Designing a minibinder for ribosomal protein bS20

Our target is small ribosomal subunit protein bS20 from Methylibium petroleiphilum.

Target sequence: MATSSKVKKSVRIASGRKRVRQDVRLNAANTSLRSKFRTAIKGVLKAVATGDKAKAGETFKSAQKVIDSIADKGLFHKNKAARYKSRLSAKIKALAA

Starting binder: EIEQLKFEIKILKKLMKALIKSDKKADKAMDEIEKSGGVDKERLKEIQEIYESYSKRALDVIFSLHLEINILEVELELAKAAEAAKNN

Every structure and outcome here is a computed prediction, unconfirmed by experiment.

1. We begin with D27T+F63N, using the starting binder as the template. Its Asp27 touches target Lys80 and Arg83, while its Phe63 nestles among target Leu33, Arg34, Phe37, Ile70 and Leu75. Predicted affinity falls sharply, and no reliable pose emerges. A small polar side chain probably suits that greasy patch poorly, though either swap could contribute.

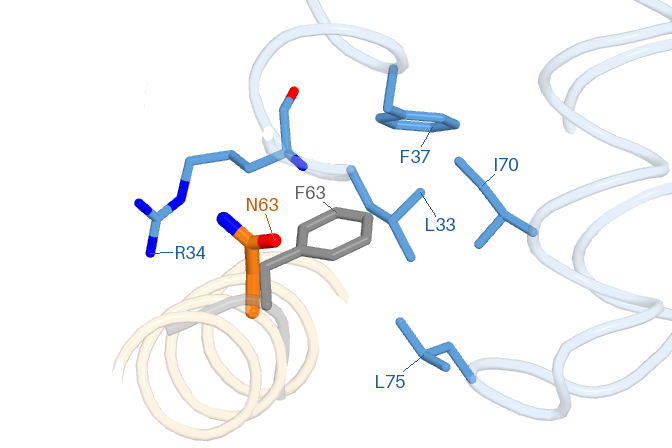
F63N overlaid on the template's pose, with the old side chain gray, the new one orange, and target Leu33, Arg34, Phe37, Ile70 and Leu75 blue. Each close-up shows one of several predicted models, with close polar atoms joined by dashes; only those that persist from model to model count as bonds in the text.

2. Next comes Y51D+L59Y, on the binder's second helix. Tyr51 grazes target Lys80 and Arg83, and Leu59 rests against target Phe37 and Phe76. The pair is predicted to impair binding, leaving the placement uncertain. Tyrosine may crowd the aromatic rings, but we cannot separate the swaps.

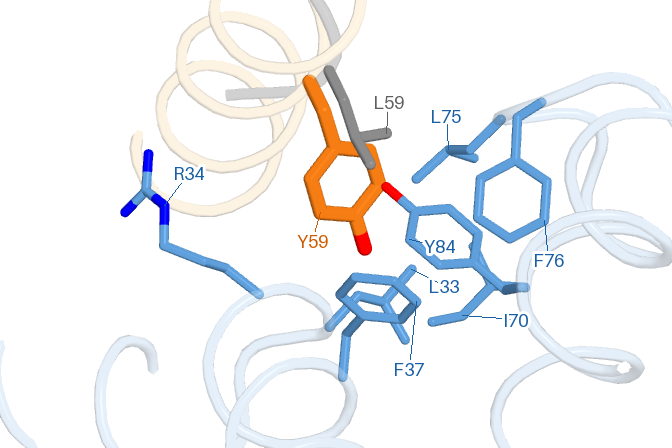
L59Y overlaid on the template's pose, near target Phe37, Phe76 and Tyr84.

3. I20V shortens a first-helix residue that touches target Leu75. Predicted affinity holds steady, so we keep the template. Valine still reaches that leucine, and binder Asp27 gains a backbone hydrogen bond with target Arg83. The missing methyl group seems dispensable.

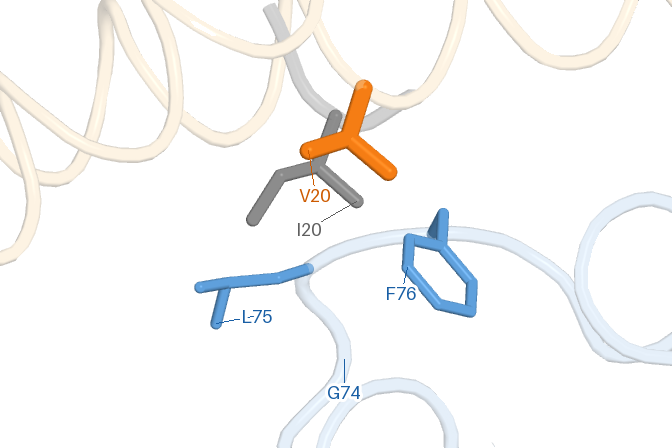
I20V beside target Gly74, Leu75 and Phe76.

4. Now take H66L, where the binder's histidine lies against target Leu33 and Leu75. This swap is predicted to impair binding severely, and the design finds no dependable pose. Even between leucines, the ring's flat shape or polarity may matter more than greasiness.

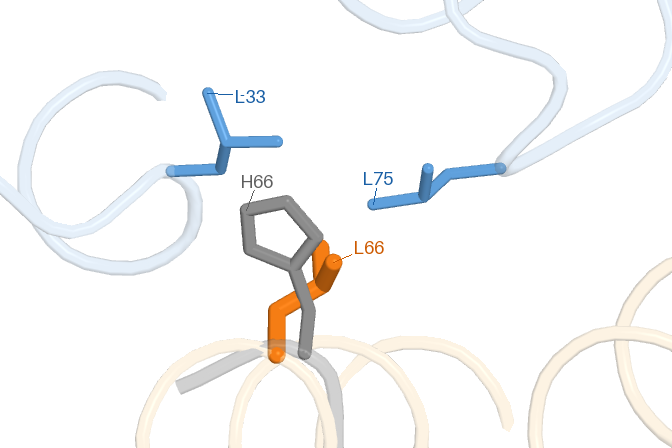
H66L overlaid on the template's pose, with target Leu33 and Leu75.

5. D27W replaces the aspartate that contacts target Lys80 and forms a salt bridge with target Arg83. Predicted affinity is essentially unchanged, and the template stays. The binder sits differently, however, with tryptophan against target Arg19, so new contacts may offset the lost ones.

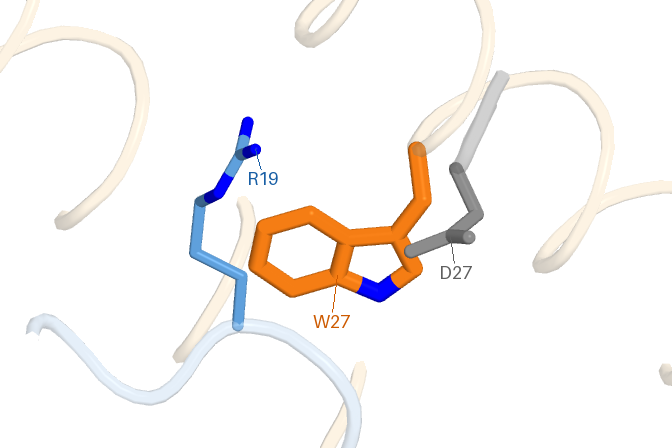
D27W near target Arg19, with the template overlaid on the new pose.

6. Consider M30Q+E52Q. The binder's Met30 brushes target Arg83, and its Glu52 pairs with target Arg87. The design is predicted to bind about as well as the template, which we retain. Again the pose changes: binder Gln30 skims target Lys18, and binder Gln52 has no lasting partner. These contacts don't explain the tie.

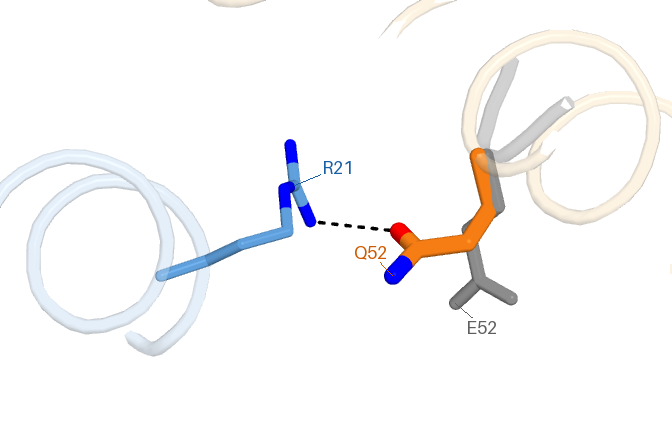
E52Q and target Arg21, with the template overlaid on the new pose.

7. E1L+D60Y alters the binder's first residue, which just reaches target Arg17, and its Asp60, which holds target Arg34 by a salt bridge and a backbone hydrogen bond. Predicted affinity falls. No trustworthy pose remains; losing the charge pair is a plausible cause, though untested alone.

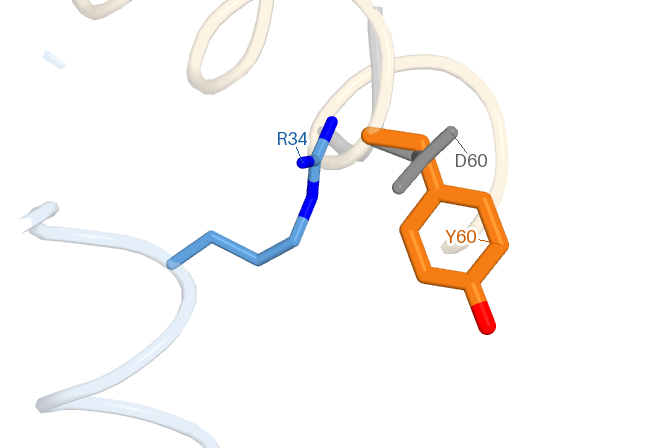
D60Y overlaid on the template's pose, with target Arg34.

8. F63Y adds a hydroxyl to the binder ring surrounded by target Leu33, Arg34, Phe37, Ile70 and Leu75. The result is a steep fall in predicted affinity, with no settled placement. That pocket probably lacks either room or a hydrogen-bond partner for the hydroxyl.

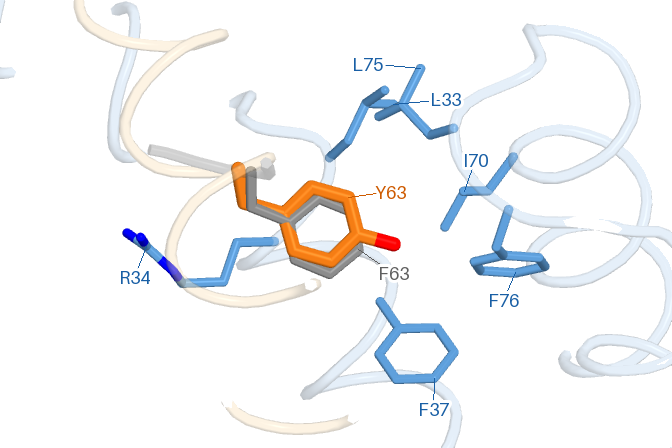
F63Y overlaid on the template's pose, among target Leu33, Phe37, Ile70 and Leu75.

9. With L67E, we put a charge where the binder's second helix touches target Ala28 and Ala29. Predicted affinity rises, and this design becomes the template. The glutamate hydrogen-bonds to target Ser32 and forms a salt bridge with target Arg34, likely offering more than leucine did against two small alanines. Elsewhere, binder Lys24 gains a hydrogen bond to target His77, and binder Leu78 meets target Val20.

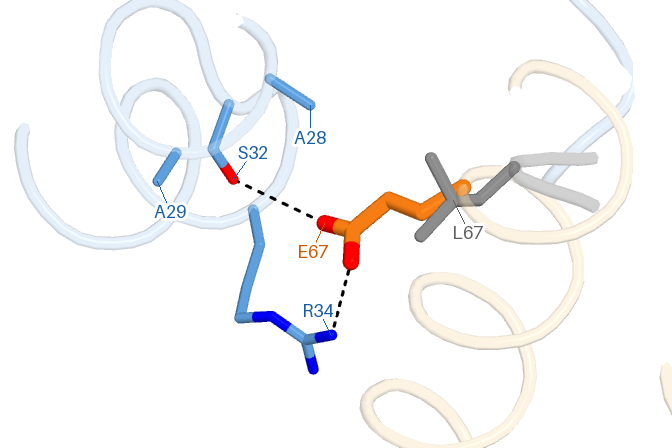
L67E with target Ala28, Ala29, Ser32 and Arg34.

10. I62Y+S64Q+L78V changes three second-helix residues. Ile62 leans on target Leu75, Ser64 hydrogen-bonds to target Arg34, and Leu78 touches target Val20. Together they are predicted to impair binding greatly, and the pose becomes doubtful. The two larger side chains might crowd the interface, but no single swap can be blamed.

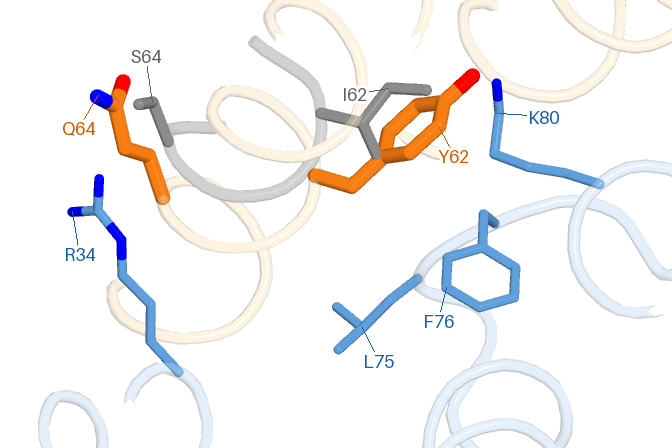
I62Y+S64Q with target Arg34, Leu75, Phe76 and Lys80.

11. H66S returns to the binder histidine against target Leu33 and Leu75. Predicted affinity falls a long way, without a credible pose. Since neither hydrophobic leucine nor small, polar serine stands in for it, the ring's particular fit appears important.

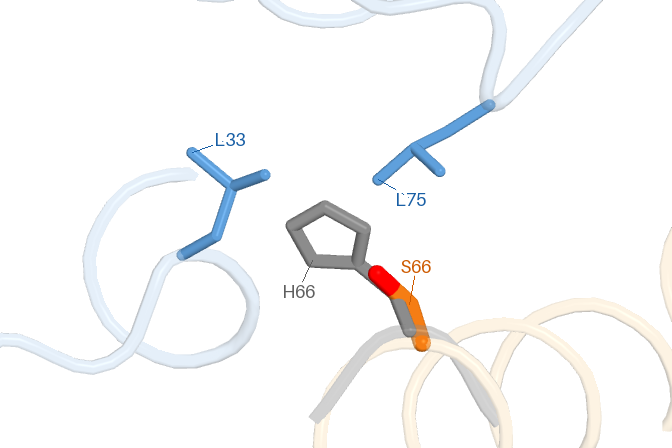
H66S overlaid on the template's pose, with target Leu33 and Leu75.

12. Now for F63H+I71M+E75K. Binder Phe63 fills the pocket around target Phe37, binder Ile71 contacts target Arg21, Val24 and Arg25, and binder Glu75 pairs with that same Arg21. We see a large fall in predicted affinity and no clear placement. Histidine may be too polar for the pocket, and lysine may repel the arginine, though the effects are entangled.

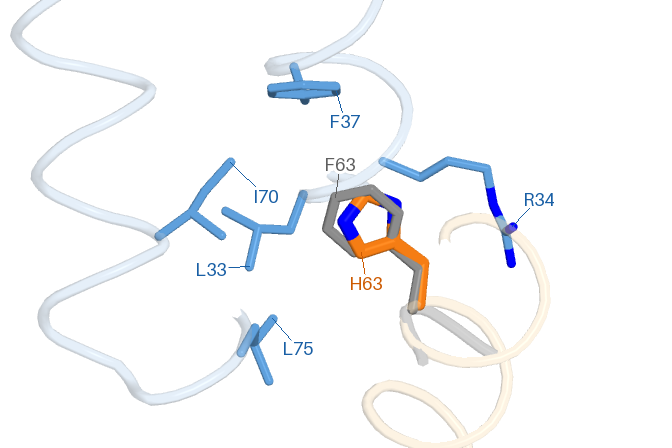
F63H overlaid on the template's pose, among target Leu33, Phe37, Ile70 and Leu75.

13. What about F63L, trading the ring in that pocket for a branched hydrocarbon? It is predicted to impair binding. Leucine keeps target Arg34, Phe37 and Ile70 but loses Leu33 and Leu75, suggesting that it underfills the space. Binder Lys24 also loses its hydrogen bond to target His77, and binder Asp27 gives up its salt bridge to target Lys80 and its packing against target Arg83.

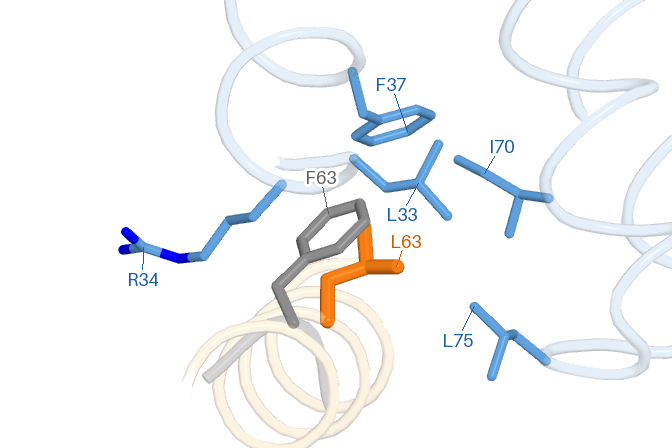
F63L among target Leu33, Arg34, Phe37, Ile70 and Leu75.

14. Our next design is D27N+M30Q+E68Y. In the template, Asp27 pairs with target Lys80 and touches target Arg83, Met30 grazes that arginine, and Glu68 pairs with target Arg25. Predicted affinity falls heavily, and the binder cannot be placed reliably. Removing two acids facing positive charges could be responsible, although no swap is isolated.

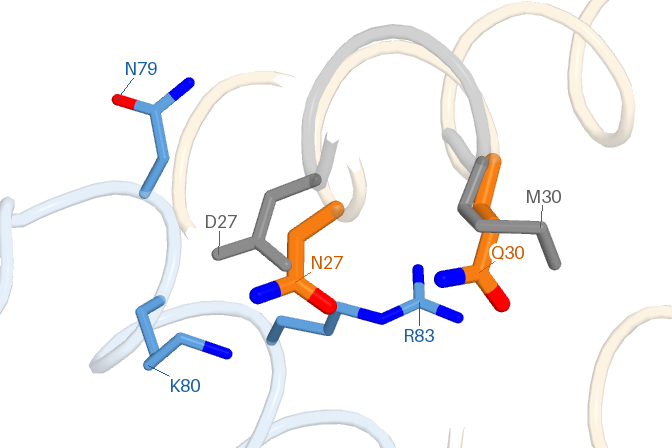
D27N+M30Q overlaid on the template's pose, with target Asn79, Lys80 and Arg83.

15. Q48W replaces a second-helix glutamine that has no stable contact with the target. The swap is predicted to impair binding badly, leaving no convincing pose. The known contacts offer no explanation.

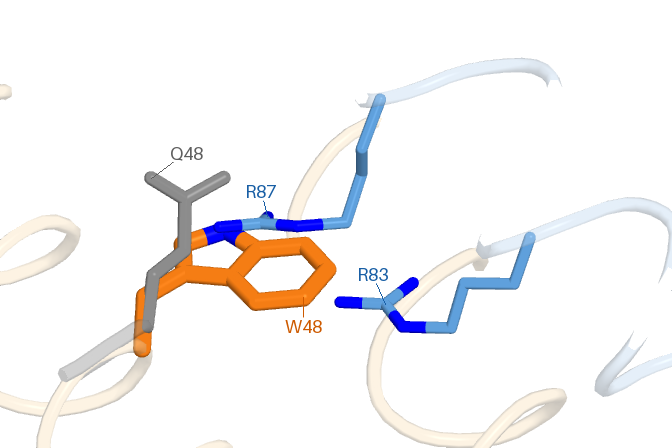
Q48W overlaid on the template's pose, with target Arg83 and Arg87.

16. Turn to K24S+S55D+R57G. Binder Lys24 touches and hydrogen-bonds to target His77, binder Ser55 hydrogen-bonds to target Lys80, and binder Arg57 has no regular target partner. The combination is predicted to improve binding and becomes the template. Its Ser24 stays against target His77 and adds hydrogen bonds to target Asn79, one involving the backbone. Its Asp55 forms a salt bridge with target Lys80 and a hydrogen bond with target Tyr84. Binder Leu59, Glu68 and Glu75 also gain contacts with target Lys80, Arg21 and Arg17, respectively. The richer polar network probably helps, but credit belongs to the whole set.

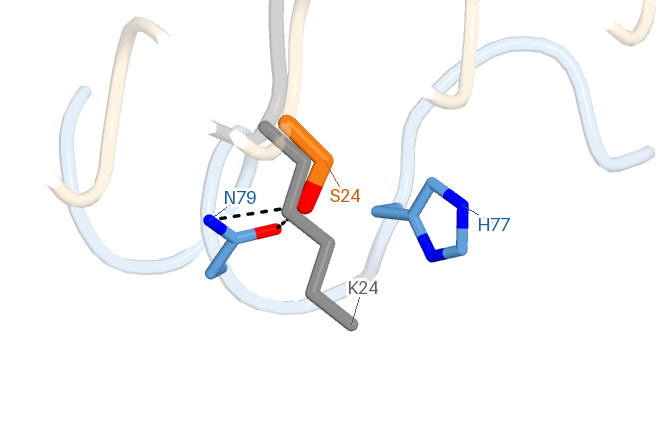
K24S with target His77 and Asn79.

17. In L59R+F63L+E68D, we replace a leucine touching target Phe37, Phe76, Lys80 and Tyr84, the pocket-filling phenylalanine, and a glutamate paired with target Arg21. Predicted affinity falls far below the template's. The binder shifts: its Arg59 meets target Val20 and Val24, its Leu63 meets target Val24, Ala28 and Arg34, and its Asp68 bonds with target Lys80, Arg83 and Tyr84. Altering two hydrophobic anchors at once may undo the earlier fit.

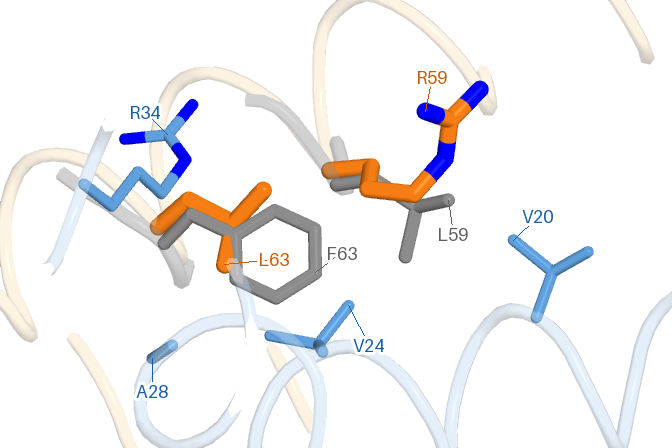
L59R+F63L with target Val20, Val24, Ala28 and Arg34, the template overlaid on the new pose.

18. I20V+I62L changes two binder isoleucines against target Leu75, the first also touching target His77. Predicted affinity rises, and we keep both swaps. Binder Val20 now rests on target Phe76, while binder Leu62 only brushes target Leu75. Binder Leu59 loses contact with target Lys80, and binder Asp60 loses a salt bridge to target Arg38, so the contacts don't readily explain the gain. I20V alone was neutral, but on a different template, so we cannot simply credit I62L.

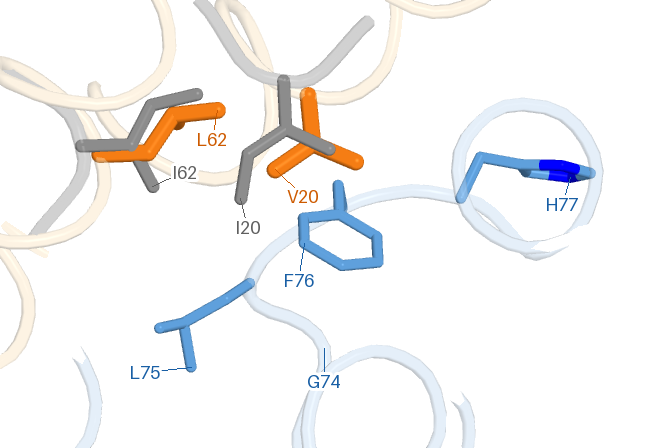
I20V+I62L with target Gly74, Leu75, Phe76 and His77.

The best design carries I20V+K24S+S55D+R57G+I62L+L67E. Its predicted affinity is far above the starting binder's, and its interface is modelled with confidence.

Final binder: EIEQLKFEIKILKKLMKALVKSDSKADKAMDEIEKSGGVDKERLKEIQEIYESYDKGALDVLFSLHEEINILEVELELAKAAEAAKNN

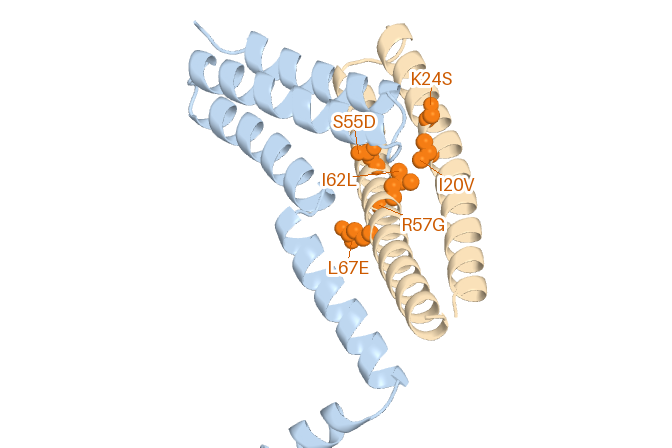
The whole final complex, with the target pale blue, the binder pale orange, and side chains that differ from the start as orange spheres.

So what does this target want? The predictions favor a closely fitted core on the binder's second helix: phenylalanine at 63 among target Leu33, Phe37, Ile70 and Leu75, histidine at 66 against the two leucines, and leucine at 59 against target Phe37, Phe76 and Tyr84. Modest aliphatic side chains suit binder positions 20 and 62.

Around that core, they favor acids facing the target's positive charges. Binder Asp60 and Glu67 meet target Arg34, and binder Glu68 and Glu75 share target Arg21, with Glu68 also reaching target Arg25. Binder Asp23, Asp27, Asp31, Glu34 and Asp55 cover target Lys80 and Arg83, while binder Ser24 hydrogen-bonds to target Asn79. Of these, only Glu67 shows a predicted gain on its own.

The predictions argue against replacing binder Phe63 or His66, or putting tryptophan at 48. More tentatively, since those swaps came in groups, they discourage bulky side chains at binder positions 59 and 62, and removing the acids at 60, 68 and 75.